# A nanobody interface on GrlR

An arginine on one strand of GrlR, a negative regulator from Enterobacterales, marked the site studied here. The starting nanobody (VHH) met it with CDR3, while CDR2 and the framework lay against nearby strands and a loop containing methionine, proline and glycine.

Target sequence: MKDGIYRVTFDSNQNDYGFGIVTVRNGSINGGDHTCYYQGVFVGDKVDLRVVTYNKNNTSVFGDLDKFNLDLSFREMPGGAVFDGCVSGRSDLKLKGSMHFLDDAV

Starting nanobody: QVQLQESGGGLVQAGGSLRLSCAASGSDVSENVVGWYRQAPGKEREFVAAILDDGGTLYADSVKGRFTISRDNAKNTVYLQMNSLKPEDTAVYYCAVIDFWDLKKEYWGQGTQVTVSS

Folding the sequences together gives this model.
């Protein structure tokens, strides 16, 4: 995955969607949206993404979960990627989304 | 059953333009990843452009600024506008749909030939 700043969009199978910003740097992916922040490390095309709600006025795309991990797989393309996966230990809670390269980080 | 039909290829002089179309059935272009790939003789298939379910677009560096991908959801069709064509763009162009909920499921058209003469 090319280092830089990415816009992300995502949908859950709980009929919610969101969008946020992430930074990819040296195999790490970190970022957030107006509800949660995310932290993870790429192992090949996979990420175990830690997601934590910081905004008490909002809920995550999985509603009741304030803190969870996502088991994500990525399919890279020039300028971006798509990804899919589930909440760790909850294969019934699925997430899919897209990443679009915006700019280099400073 | 997903079926993809490419059209709009042909012979064109360098500097010219073509518009490719990919008409889809059995899959909704607005809900999946739809991309264009190309393969020149003796080379591996390479990515050209994609339009994602969120409407965002991605381009290979070799075509950025010259090619534009778009979609018409009412016609369930994706287009590739190719401007400032170069002989290096000569290839068979394939449309592909990648299932957004299962990124390992992909569907391909039969391809359309684009030939750019110098």
């Amino acid at each position: 995955m090319k280092d830089g700043i990415y816009r992300v969009t995502f949908d859950s199978n709980q009929n919610d969607y969101g969008f946020g910003i992430v930074t990819v740097r040296n195999g790490s992916i970190n970022g957030g949206d107006h509800t949660c922040y995310y932290q993870g490390v790429f192992v090949g095309d996979k990420v175990d993404l830690r997601v934590v709600t910081y905004n008490k006025n909002n809920t995550s795309v999985f509603g009741d979960l304030d803190k969870f991990n996502l088991d994500l797989s990525f399919r890279e393309m020039p300028g971006g990627a798509v990804f899919d996966g589930c909440v760790s230990g909850r294969s019934d809670l699925k997430l899919k989304g897209s990443m679009h390269f915006l700019d280099d980080a400073v | 059953q997903v079926q993809l039909q490419e059209s709009g290829g042909g012979l064109v002089q360098a500097g010219g333009s073509l518009r490719l179309s990919c008409a889809a059935s059995g899959s909704d272009v607005s809900e999946n990843v739809v991309g264009w790939y190309r393969q020149a003789p003796g080379k591996e298939r390479e990515f050209v452009a994609a339009i994602l379910d969120d409407g965002g677009t991605l381009y290979a560096d070799s075509v950025k600024g010259r090619f534009t991908i778009s979609r018409d959801n009412a016609k369930n069709t994706v287009y590739l506008q190719m401007n400032s064509l170069k002989p290096e763009d000569t290839a068979v162009y394939y449309c592909a749909v990648i299932d957004f909920w299962d990124l390992k499921k992909e569907y391909w058209g039969q391809g359309t030939q684009v030939t750019v003469s110098s």

Nothing was measured: the structures were predicted, and every statement about binding was inferred from them. Residues are numbered sequentially along each chain, without an antibody numbering scheme. A script chose the mutations, all in the nanobody, and each mutant was compared with the parent sequence, meaning the best design up to that point.

## CDR3 and CDR2 along the strands

I98→M, in CDR3, gave a predicted binder on a par with the parent sequence. Isoleucine had rested against target R75, and methionine did the same, suggesting that either nonpolar side chain could cover the arginine. Nanobody D102 also came near the like-charged target D84. The mutation was not kept.

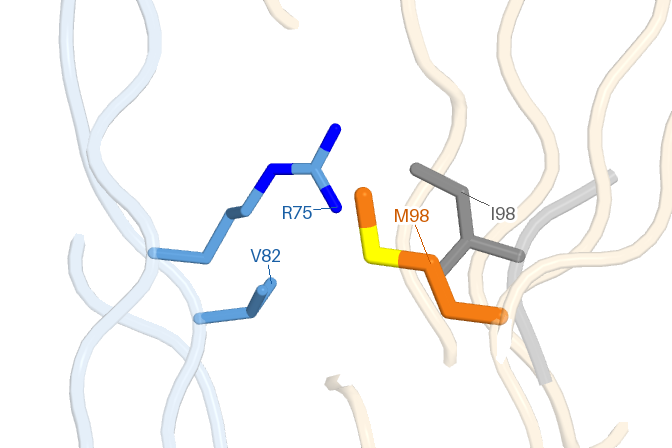
I98→M beside target R75 and V82, with the old side chain in gray, the new one in orange and target residues in blue. The close-ups each come from a single predicted structure, whose polar contacts are dashed; a bond that most other predictions lack is treated as absent in the text.

W101→D, also in CDR3, made neither a better nor a poorer predicted binder. Tryptophan had lain across target N13, K94 and K96, whereas aspartate formed a salt bridge with K96. Nanobody L52 lost touch with target V82, and nanobody D54 lost its hydrogen bond to target H100. The charge pair may have offset these losses, but the parent sequence stayed.

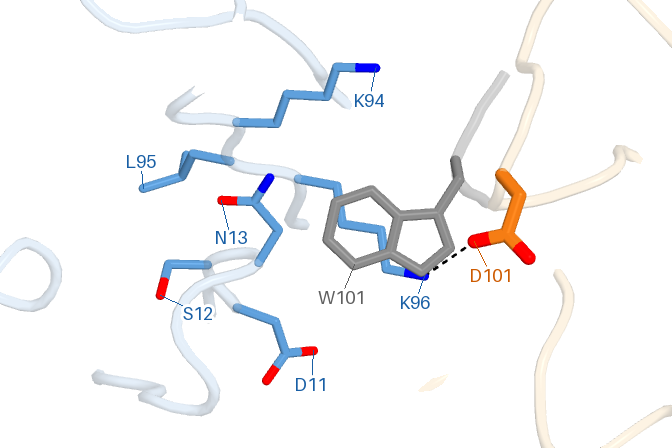
W101→D with target N13, K94 and K96.

The CDR2 mutant carrying L52→Y and D54→W was a poorer predicted binder. Leucine had touched target V82 and H100, and aspartate had hydrogen-bonded to target T9 and H100. The mutant could not be placed reliably on GrlR. The aromatic rings may have been too bulky, though neither was tested separately.

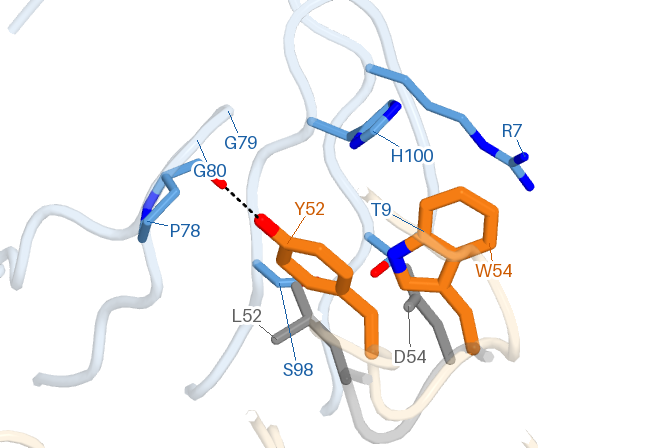
L52→Y and D54→W near target T9, S98 and H100.

With F100→Y in CDR3, the nanobody was about as good a predicted binder as before. Tyrosine kept the ring's contact with target K96 and G97, and added hydrogen bonds to target D11 and the G97 backbone. Nanobody D102 again approached target D84. The contacts did not explain why the added bonds brought no gain, and F100 was retained.

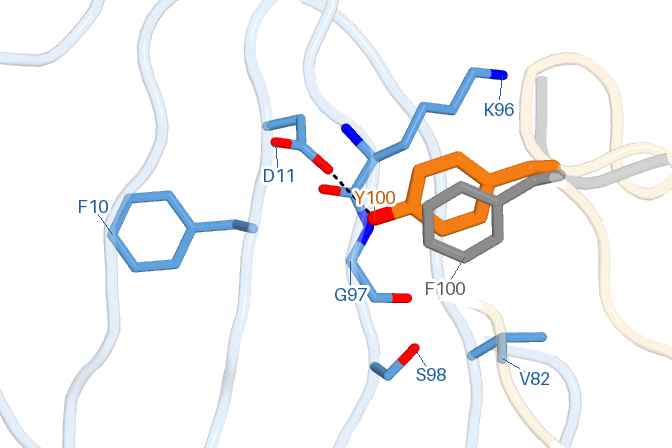
F100→Y with target D11, K96 and G97.

A poorer predicted binder came from L103→F alone. This CDR3 leucine had nestled against target V82, F83 and D84, with its backbone hydrogen-bonded to target R75. With phenylalanine, no dependable binding arrangement emerged. Since both residues are hydrophobic, the likelier problem was the size or flat shape of the ring.

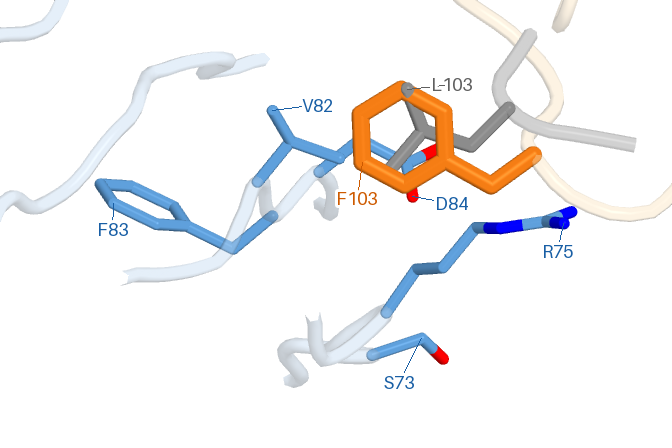
L103→F beside target R75, V82, F83 and D84.

## CDR2 at the target loop, and the CDR3 contacts

Combining L58→I in CDR2 with L103→P in CDR3 produced a poorer predicted binder. L58 had lain along target M77, G79 and G80, and L103 against the V82–D84 strand. The mutant's position on the target was uncertain. Proline restricts the backbone and lacks an amide hydrogen, which could have disturbed the fit near target R75, but isoleucine may also have contributed.

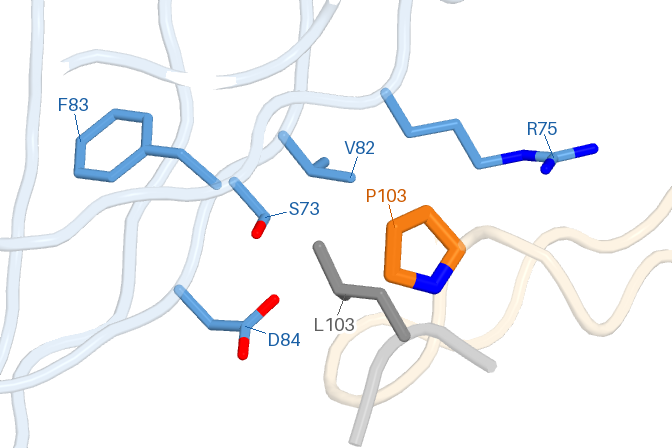
L103→P with target R75, V82, F83 and D84.

L52→T with L58→T likewise yielded a poorer predicted binder. These CDR2 leucines had covered target V82 and H100 and the M77–G80 loop, respectively, and the mutant had no well-defined placement. Threonine is shorter and more polar, so lost nonpolar coverage was a plausible cause, at either position or both.

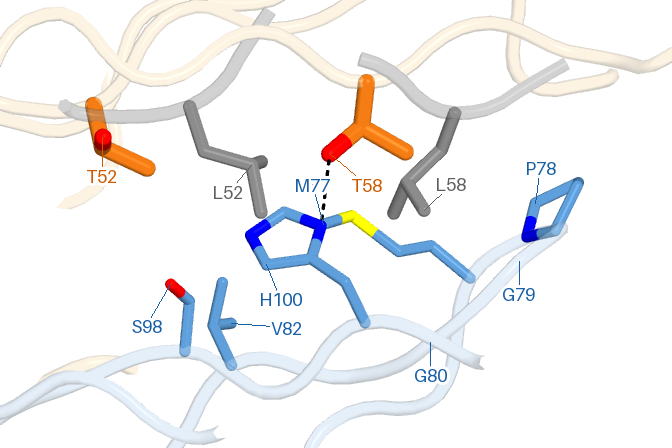
L52→T and L58→T near target M77, G79, G80, V82 and H100.

The mutant with D54→E and L103→F was a poorer predicted binder than the parent sequence. Without a trustworthy model of the complex, it was unclear whether the longer acid could still reach target T9 and H100. L103→F had already been a setback by itself, so this result said little about glutamate.

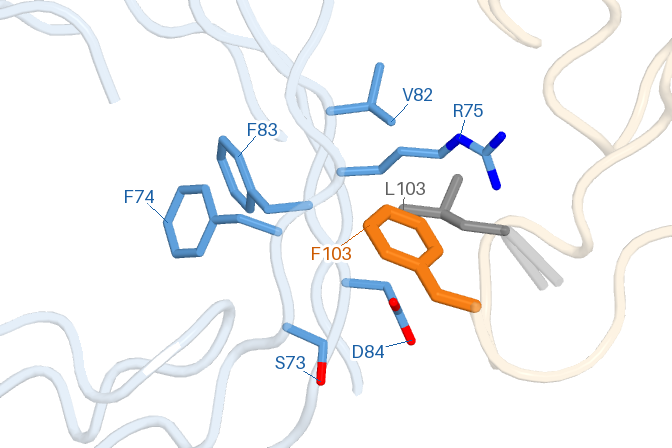
L103→F against target R75 and the V82–D84 stretch.

Together, D54→S and W101→P made a poorer predicted binder. They removed the carboxylate that bonded to target T9 and H100 and the ring that covered target N13, K94 and K96, and the mutant found no convincing position. Aspartate had been tolerated at nanobody position 101, so losing the ring was probably not the whole explanation. Proline's rigidity or the shorter serine could have mattered.

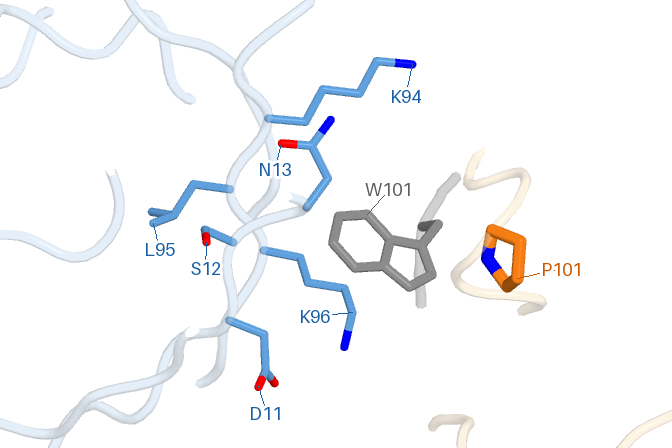
W101→P laid onto the parent sequence's pose, with target N13, K94 and K96.

Pairing L58→I with E106→P also resulted in a poorer predicted binder. E106, in CDR3, had formed a salt bridge with target R75, which proline cannot do, while isoleucine moved the branch point of the side chain facing the target loop. No reliable complex was obtained, and the two effects could not be separated.

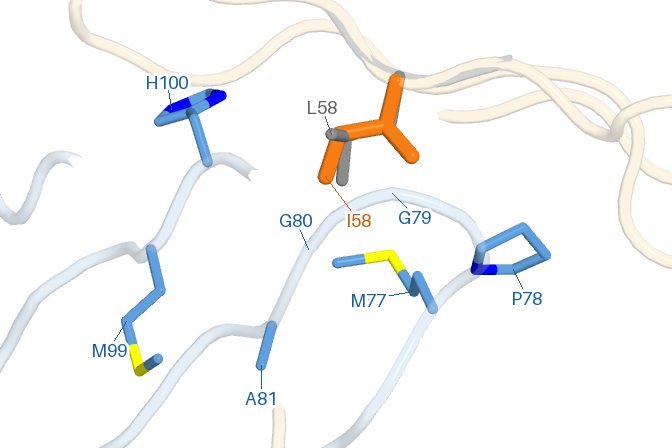
L58→I laid onto the parent sequence's pose, with target M77, G79 and G80.

L58→R gave a far better predicted binder. Leucine had offered only nonpolar contact with target M77, G79 and G80. Arginine still lay against M77 and G79, but also reached target H100, hydrogen-bonding to it and to the backbones of target P78 and M99. Its long stem and hydrogen-donating tip appeared to suit a pocket with both nonpolar surface and available backbone carbonyls.

Elsewhere, nanobody Y37 gained a hydrogen bond to target R75, and nanobody W101 spread onto target D11 and S12. Nanobody L52 left target H100, and nanobody D54 gave up its bonds to target T9 and H100. This mutant became the parent sequence.

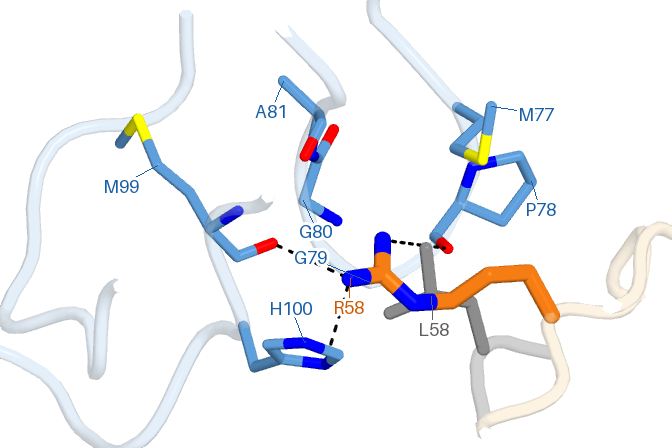
L58→R with target M77, P78, G79, M99 and H100.

## Around target V82 and R75

V33→I in CDR1, together with F100→H in CDR3, made a better predicted binder and was carried forward. Isoleucine touched target V82, as valine had. Histidine preserved the ring's contacts with target V82, K96 and G97 and added a hydrogen bond to the G97 backbone. Nanobody D53 also no longer sat close to the like-charged target D11. Neither mutation could be credited alone, particularly as tyrosine had earlier bonded to G97 without benefit.

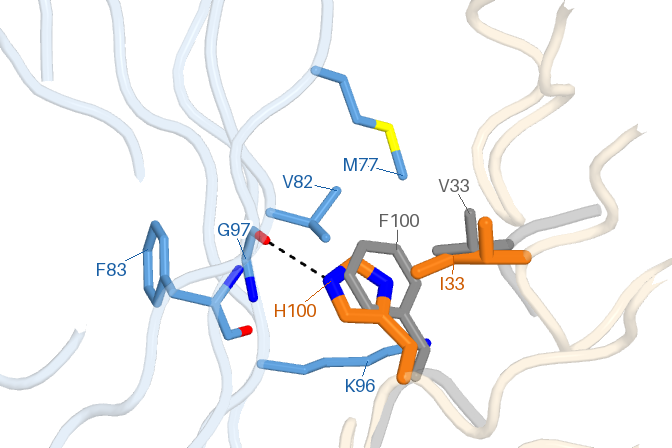
V33→I and F100→H with target V82, K96 and G97.

The single mutation E106→Q left a far poorer predicted binder. The salt bridge to target R75 disappeared, the nanobody adopted a different pose, and glutamine only grazed target M77. Glutamine is nearly the same size as glutamate but neutral, so the negative charge probably helped hold the nanobody in register.

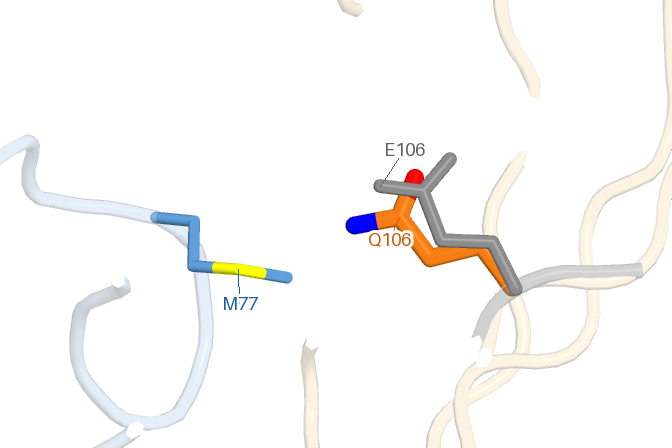
E106→Q near target M77, with the parent sequence laid onto the mutant's pose.

A far poorer predicted binder followed from D102→E and L103→V, both in CDR3. D102 had sat near the like-charged target D84, and glutamate kept that charge. L103 had touched target V82, F83 and D84, its backbone now bonding to D84. The mutant could not be positioned with confidence. Valine may have been too short for this patch, although the longer acid could share the blame.

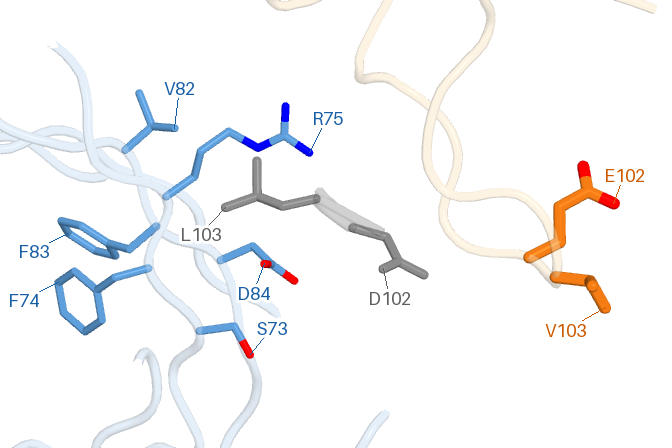
D102→E and L103→V laid onto the parent sequence's pose, with target V82, F83 and D84.

## The rim and the central contacts

V29→L in CDR1 and G56→S in CDR2 gave a predicted binder much like the parent sequence. Neither position made lasting contact with GrlR before or after, which was consistent with the lack of effect. The mutations were not adopted.

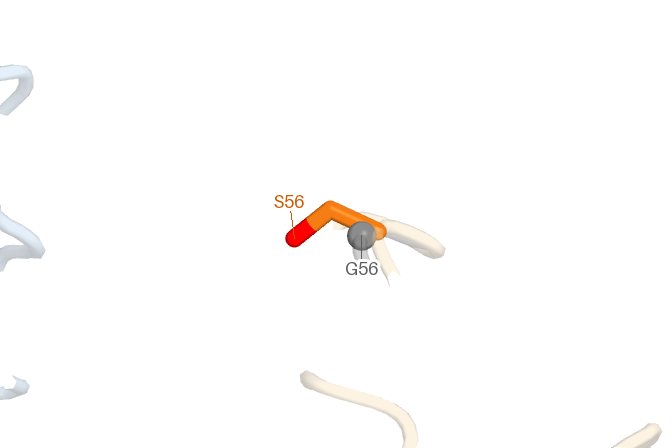
G56→S, with no target residue close enough to be drawn.

The CDR3 mutant with H100→F and E106→Y was a far poorer predicted binder, and its placement was unresolved. Phenylalanine could not replace histidine's hydrogen bond to the target G97 backbone, nor tyrosine the salt bridge to target R75. Earlier designs had accommodated F100, whereas neutralizing E106 had been costly, so tyrosine was the likelier main cause.

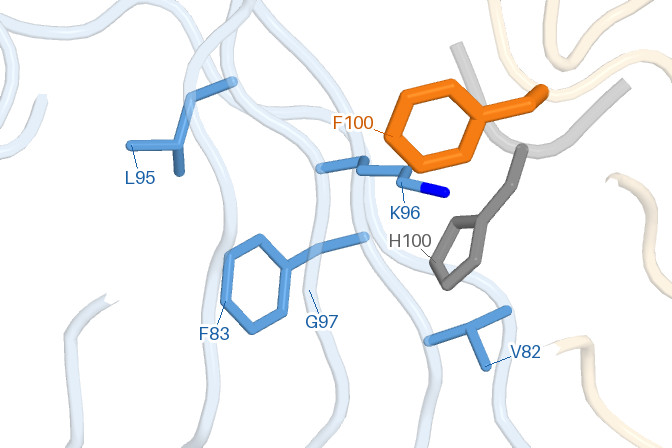
H100→F laid onto the parent sequence's pose, with target V82, K96 and G97.

R58→H combined with D102→E came out as a far poorer predicted binder, with no credible pose. Histidine is shorter than arginine and probably could not span target P78, M99 and H100 in the same way. Glutamate also preserved the unfavorable charge near target D84, and its share of the result was unknown.

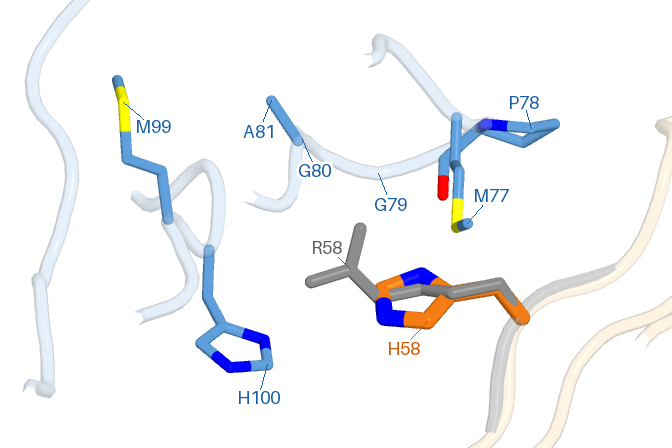
R58→H laid onto the parent sequence's pose, with target M77, P78, M99 and H100.

With L52→G and W101→D, the nanobody was a far poorer predicted binder. Glycine removed the side chain touching target V82, and aspartate replaced a ring that now covered target D11–N13 and K94–K96. The modelling did not settle on a complex. W101→D had been neutral in the starting design, so either glycine was responsible or the tryptophan had become more important as its contact broadened.

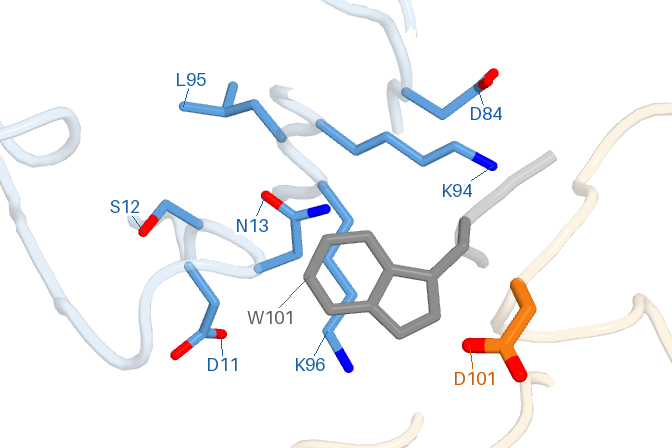
W101→D laid onto the parent sequence's pose, with target D11, S12, N13, K94, L95 and K96.

## The assembled complex

The best design carried V33→I, L58→R and F100→H. It was a far better predicted binder than the starting nanobody, and its interface was modelled with confidence.

Final nanobody: QVQLQESGGGLVQAGGSLRLSCAASGSDVSENIVGWYRQAPGKEREFVAAILDDGGTRYADSVKGRFTISRDNAKNTVYLQMNSLKPEDTAVYYCAVIDHWDLKKEYWGQGTQVTVSS

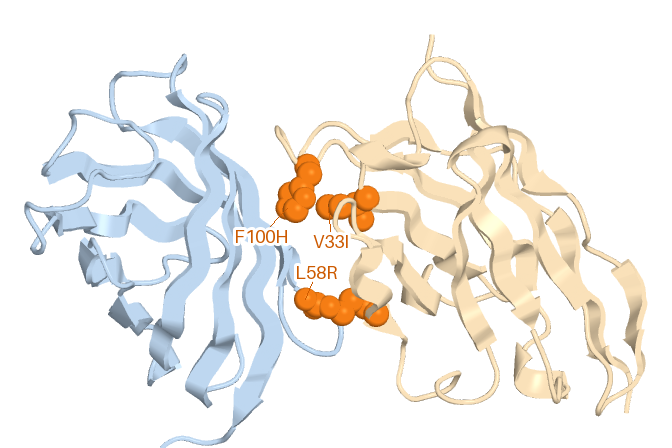
The whole final complex, with GrlR in pale blue, the nanobody in pale orange and the side chains that differ from the start as orange spheres.

## What the GrlR surface asks of a binder

The predictions favored arginine at nanobody position 58, reaching from target M77 to H100 and the backbones of P78 and M99. They also favored glutamate at position 106, opposite target R75, and leucine at position 103, against target V82–D84. Single mutations supported each of these preferences.

The evidence for the other positions was less direct. In the best design, nanobody I33 and L52 gave nonpolar cover to target V82, and nanobody H100 combined a ring with a hydrogen bond to target G97. Nanobody W101 spanned target D11–N13 and K94–K96. Nanobody F47 lay against target M77 and P78, and nanobody D53 paired with target K96, but neither was varied.

The predictions argued against neutralizing position 106 or putting phenylalanine at 103. More tentatively, from paired mutations, they disfavored shrinking positions 52, 58 or 103, placing bulky aromatics at both 52 and 54, and introducing proline into CDR3. Like charges remained between nanobody D102 and target D84, and between nanobody K104 and target K46, and whether relieving them would improve predicted binding was untested.